Student: The target is a bacterial RES domain-containing protein, with this sequence: MKIHTTNYQNTFIEVAEDCPVSVSQIPPAKKIETAAEIQYNLIKNNPYLFTSDEIIFETFALKNNLTDAEKPDERNKFFSKGQPCLRSSALSKRYGFGIHHDQNSKIALVPVESDDYKELCEDASVKKVKAMRSKKII

The starting nanobody has this sequence: QVQLVESGGGMVQPGGSLRLSCAASGFAFSTMYESWVRRAPGKGPEWVSTINKDGSEKDYADSVKGRFTISRDNAKNTLYLQMNSLKPEDTALYYCAAFSMKDTPPHWGQGTQVTVSS

Tutor: Every structure and outcome we discuss is a computed prediction, with no experimental confirmation.

Student: Numbering sequentially along each chain, the first trial is Y33I, in the binder's CDR1. Is this variant predicted to strengthen or weaken binding?

Tutor: It is predicted to weaken it greatly. Y33 hydrogen-bonds to the target's D116, and with isoleucine the binder has no reliable placement. Isoleucine is shorter and lacks a hydroxyl, so losing that bond is a likely cause.

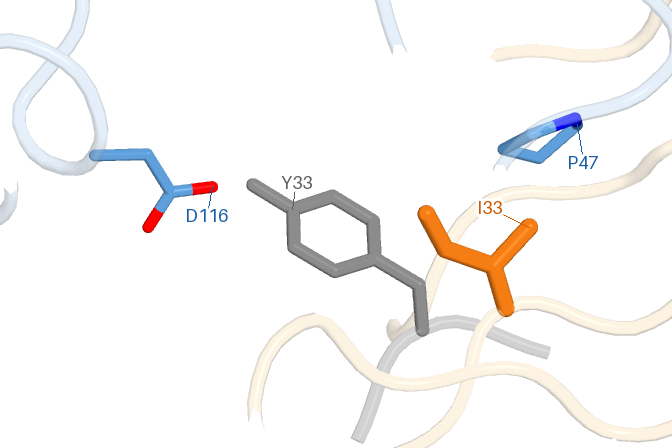
Y33I beside target P47 and D116, with the old side chain gray, the new one orange and target residues blue. Throughout, dashed lines are the polar contacts of just the one model drawn; the text follows the consensus of the predictions, so the two can differ.

Student: Which direction does predicted binding move with T104N, in CDR3?

Tutor: Sharply downward. T104 rests against target Y48 and D102, hydrogen-bonds to D102 and Q103, and makes a backbone hydrogen bond with Q103. The variant yields no trustworthy complex. Asparagine is also polar, so threonine's particular shape and hydroxyl position may be what counts.

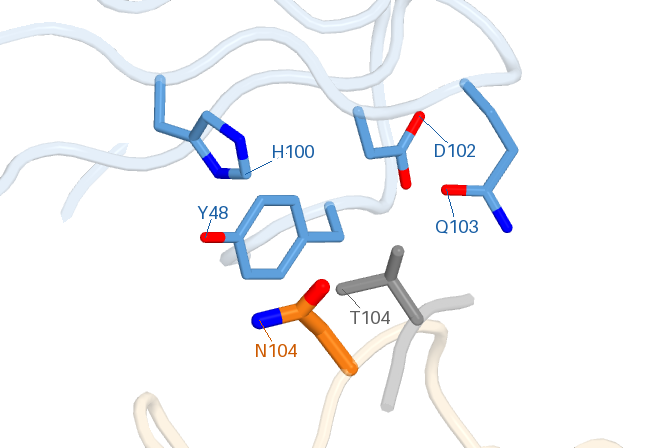
T104N with target Y48, H100, D102 and Q103.

Student: Does Y33V bring about stronger predicted binding than the parent sequence, our best design so far?

Tutor: No, modelled binding weakens. Valine cannot make tyrosine's hydrogen bond to target D116 either, and the binder's position becomes uncertain. The contacts don't explain why it costs less than isoleucine.

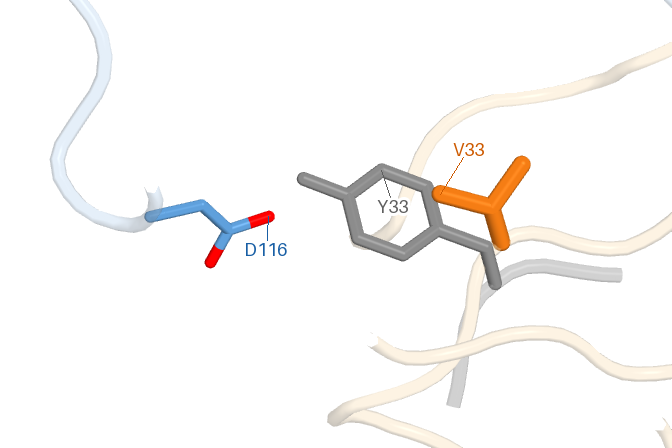
Y33V with target D116.

Student: Is P105S, in CDR3, expected to strengthen or weaken binding?

Tutor: It is expected to weaken it severely. P105 only grazes the target's D102, Q103 and N104, yet the serine variant cannot be placed with confidence. Proline restricts the backbone, so it may hold its neighbors, binder T104 and P106, in position against the target.

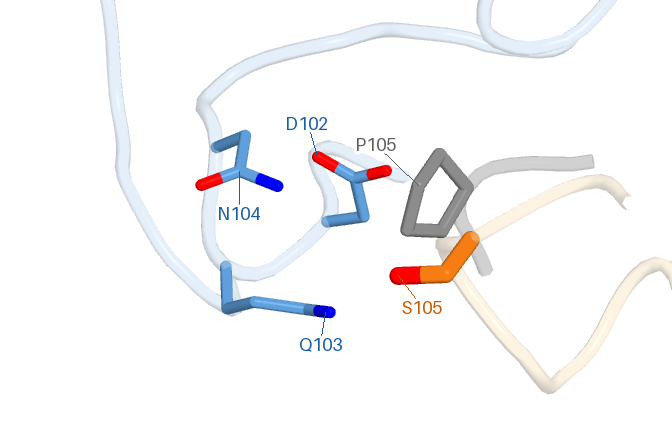
P105S laid onto the parent's pose, with target D102, Q103 and N104.

Student: Which way does computed binding go with P106E, one residue along?

Tutor: A long way down. P106 lies against target Y48, and no convincing arrangement emerges with glutamate. A proline ring suits an aromatic face, whereas a flexible, charged side chain probably sacrifices both that fit and the loop's stiffness.

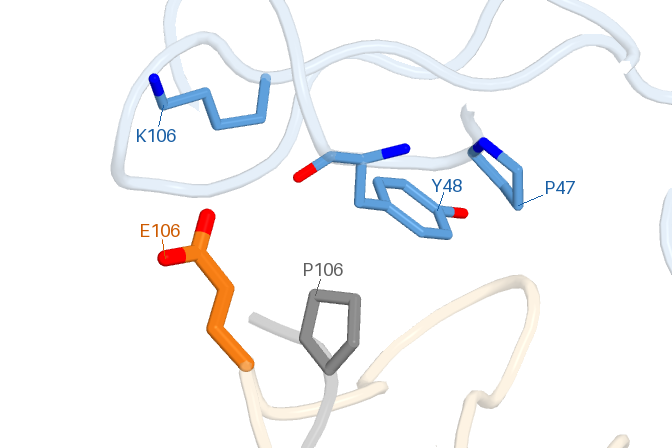
P106E with target P47, Y48 and K106.

Student: Does E34M, in CDR1, give stronger binding than the parent sequence?

Tutor: Yes, stronger binding is predicted, and E34M is carried forward. Neither residue keeps a steady contact with the target, so contacts don't explain the gain. This position commonly points into a nanobody's core, where methionine would suit better than a charge and might steady the neighboring Y33.

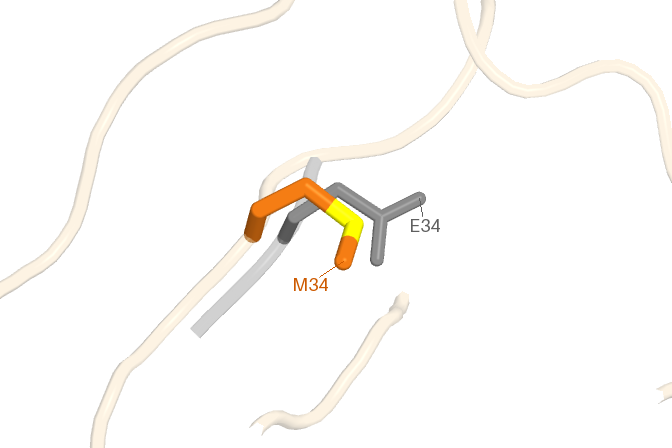
E34M, with no target residue close enough to be drawn.

Student: On that background, is F99W in CDR3 predicted to strengthen or weaken binding?

Tutor: It is predicted to strengthen it, so F99W joins the parent sequence. Both rings pack against target P47 and Y48, and the broader tryptophan may cover them better. Elsewhere, binder D59 regains a salt bridge to target K44 that the starting design also has, while binder M101 gains contact with target V110 and loses E119. Some of the benefit could therefore be indirect.

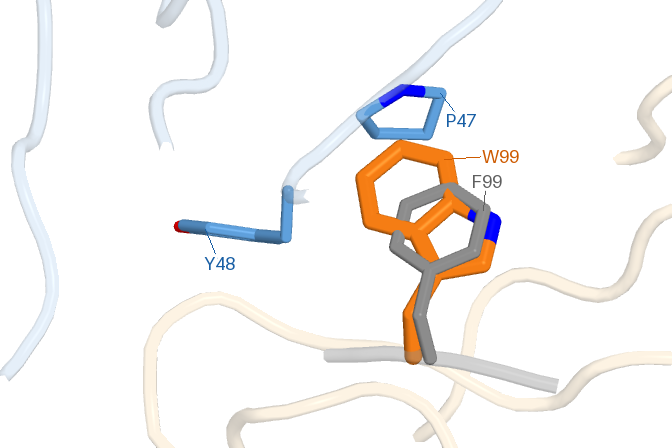
F99W with target P47 and Y48.

Student: Where does modelled binding move with M101V, also in CDR3?

Tutor: Upward, and the substitution is kept alongside E34M and F99W. M101 touches target Y48, V110, D116 and L120, while valine retains only D116 and L120. A compact, branched side chain has less freedom to lose on binding and may fit more easily here. Touching more residues is not automatically an advantage.

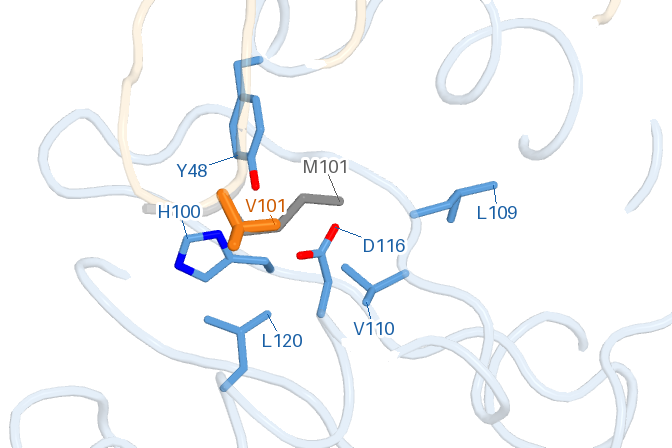
M101V with target Y48, H100, L109, V110, D116 and L120.

Student: Does K53H, in CDR2, improve on this parent sequence?

Tutor: No, predicted binding weakens. K53 forms a salt bridge with target D116, whereas histidine makes no lasting contact. Histidine is shorter and mostly uncharged at neutral pH, so it probably lacks both the reach and the charge for that pairing.

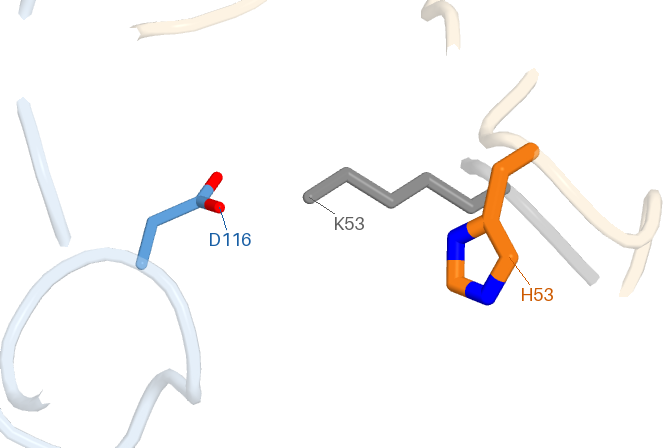
K53H with target D116.

Student: Should we expect S100M, in CDR3, to strengthen or weaken binding?

Tutor: The prediction is much weaker binding. S100 only brushes target Y48, but with methionine there is no dependable model of the complex. So light a contact hardly explains the loss; perhaps the loop has no room for a long side chain.

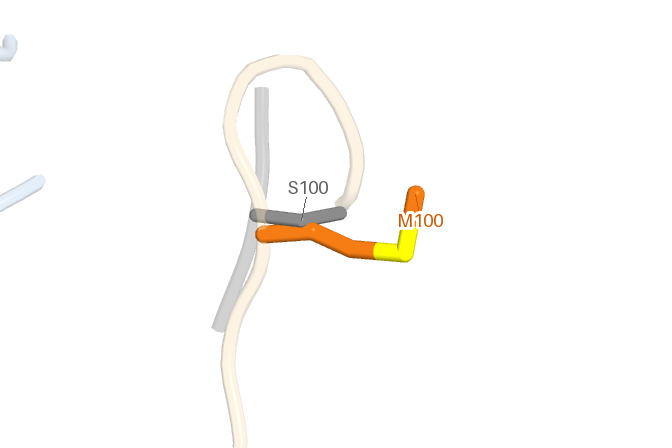
S100M, with no target residue near enough to be shown.

Student: And which direction does predicted binding take with S100G?

Tutor: Steeply downward. The light touch on target Y48 gives way to no consistent contact, and the binder shifts on the target. Excess bulk cannot explain this one. Taken together, the two substitutions suggest that serine helps shape CDR3, with methionine perhaps crowding the loop and glycine loosening it.

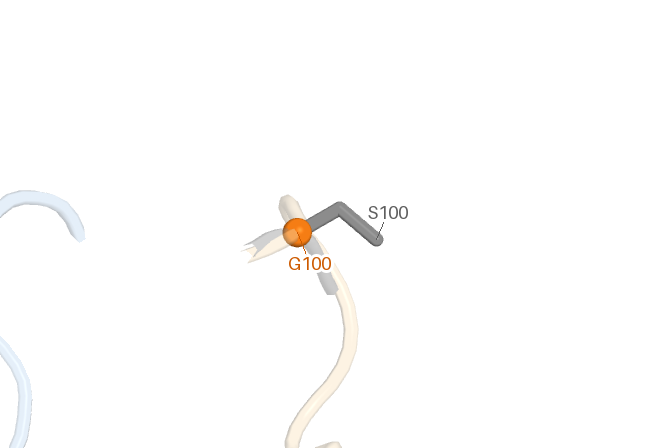
S100G, with the old binder laid onto the new pose and no target residue close enough to be drawn.

Student: Does T104M bring about stronger binding than the parent sequence?

Tutor: No, computed binding is far weaker. In this parent, T104 sits against target Y48 and D102 and hydrogen-bonds to D102. With methionine, the docking is unresolved. The longer side chain has no hydroxyl to offer the carboxylate, which fits a need for threonine's compact, polar shape.

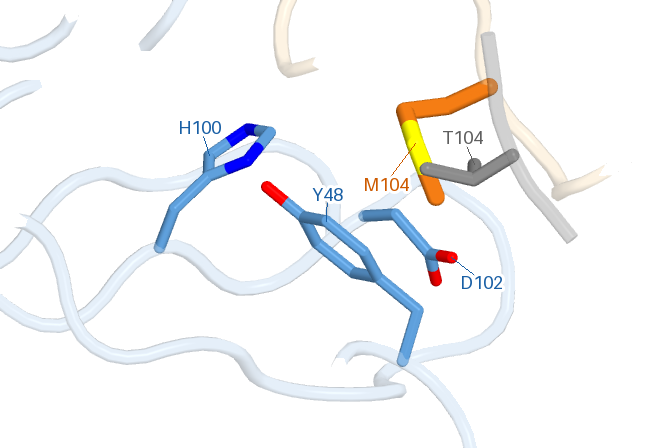
T104M with target Y48, H100 and D102.

Student: Is the P106Y variant predicted to bind more strongly or more weakly?

Tutor: Much more weakly, by the prediction. Proline's contact with target Y48 is replaced by no credible binding arrangement. Two tyrosines can stack in principle, but here proline's small ring and constrained backbone appear to matter more than added aromatic surface.

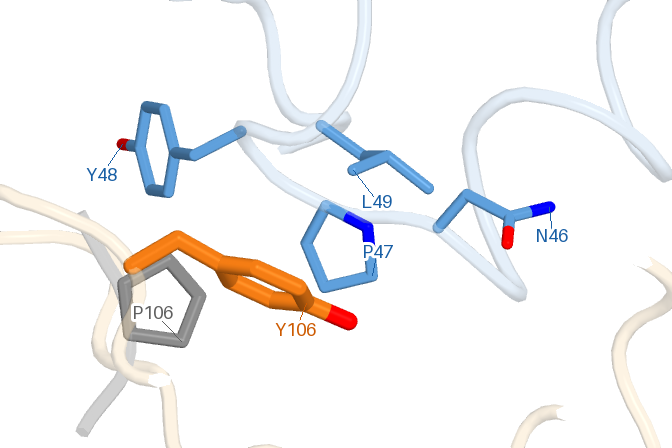
P106Y with target N46, P47, Y48 and L49.

Student: Which way does modelled binding move with T104Y?

Tutor: Far downward. Threonine packs with target Y48 and hydrogen-bonds to D102, while the tyrosine variant finds no well-defined position. Tyrosine does carry a hydroxyl, but at the far end of a large ring. The site seems to need that group close to the backbone.

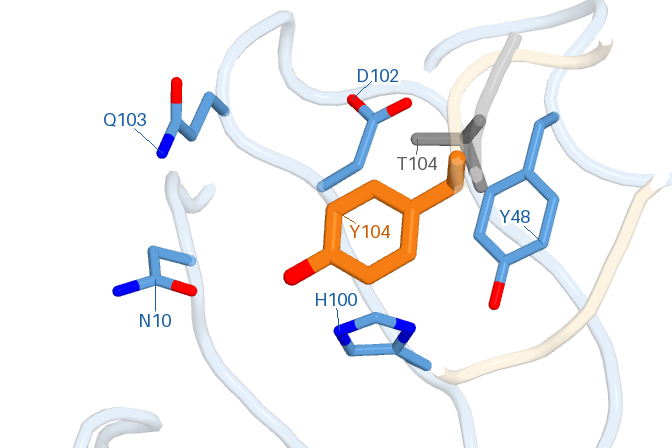
T104Y with target N10, Y48, H100, D102 and Q103.

Student: Does W99I give tighter binding than the parent sequence?

Tutor: No, binding is predicted to weaken. Isoleucine still meets target P47 and Y48, but two hydrogen bonds disappear elsewhere: binder Y33 to target D116, and binder T104 to target D102. The large ring may help seat the binder so that those polar groups line up.

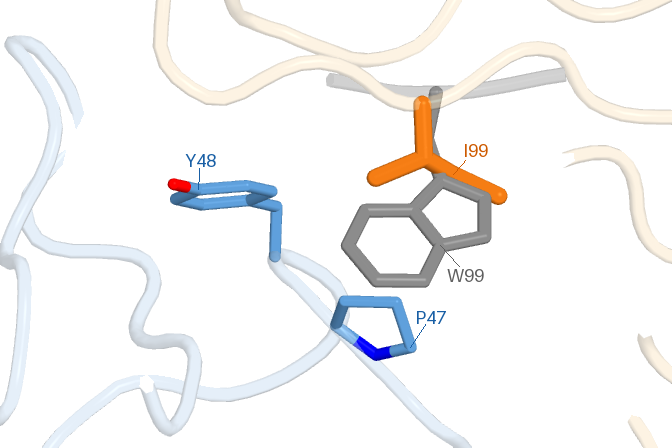
W99I with target P47 and Y48.

Student: Is P106V expected to strengthen or weaken binding?

Tutor: It is expected to weaken it greatly. Where proline leans on target Y48, valine leaves the binder's placement in doubt. Valine is nonpolar and similar in size, so those traits alone seem insufficient. Like glutamate and tyrosine, it lacks the ring that closes onto the backbone.

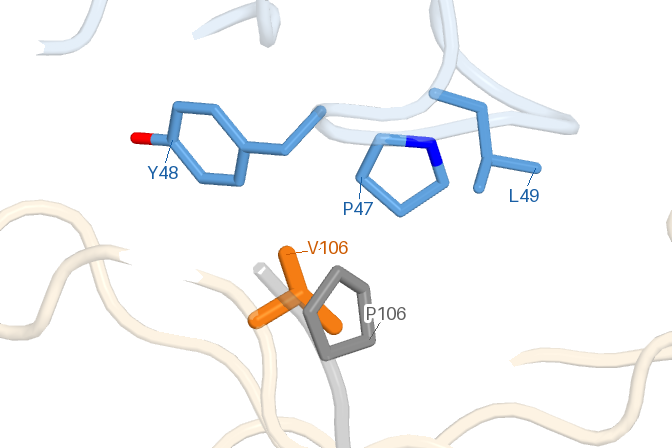
P106V with target P47, Y48 and L49.

Student: Which direction does predicted binding move with W99K?

Tutor: Sharply downward. W99 covers target P47 and Y48, and the lysine variant has no reliable bound structure. A flexible, charged chain is probably a poor partner for those rings. The order at this position suggests that broad nonpolar surface helps: tryptophan leads phenylalanine and isoleucine, and lysine costs more than isoleucine.

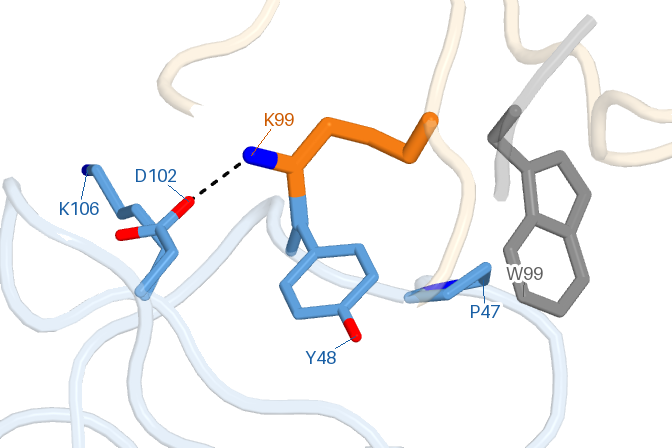
W99K with target P47, Y48, D102 and K106.

Student: Which design comes out best overall?

Tutor: E34M+F99W+M101V, which is predicted to bind far better than the start and has a confidently modelled interface. Its sequence is: QVQLVESGGGMVQPGGSLRLSCAASGFAFSTMYMSWVRRAPGKGPEWVSTINKDGSEKDYADSVKGRFTISRDNAKNTLYLQMNSLKPEDTALYYCAAWSVKDTPPHWGQGTQVTVSS

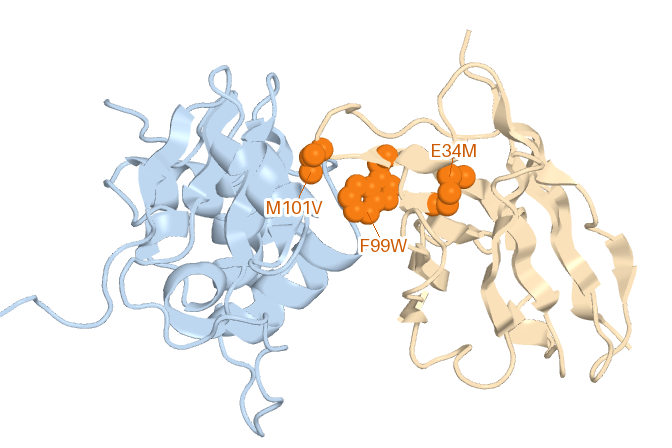
The whole final complex, with the target pale blue, the binder pale orange and the side chains changed by E34M+F99W+M101V as orange spheres.

Student: So what does this target want from a binder?

Tutor: The predictions favor a CDR3 fitted closely to the target loop bearing P47 and Y48. That means a large aromatic at binder position 99, proline at 106 against Y48, and threonine at 104, which touches Y48 and hydrogen-bonds to D102 on a target strand.

On the target helix carrying D116, they favor a hydrogen bond from binder Y33, a positive charge from K53, and a compact valine at 101 against target D116 and L120. Binder S100, P105 and M34 are preferred despite little or no contact, possibly because they support the loops.

The modelled interface also pairs binder D59 with target K44, binder W47 with N45, binder W108 with L49 and binder K102 with E119, though no trial tests those positions.

The predictions argue against aliphatic residues at binder position 33, histidine at 53, and a smaller or charged side chain at 99. They also argue for leaving S100, T104, P105 and P106 alone, since every substitution tried there carries a large predicted cost.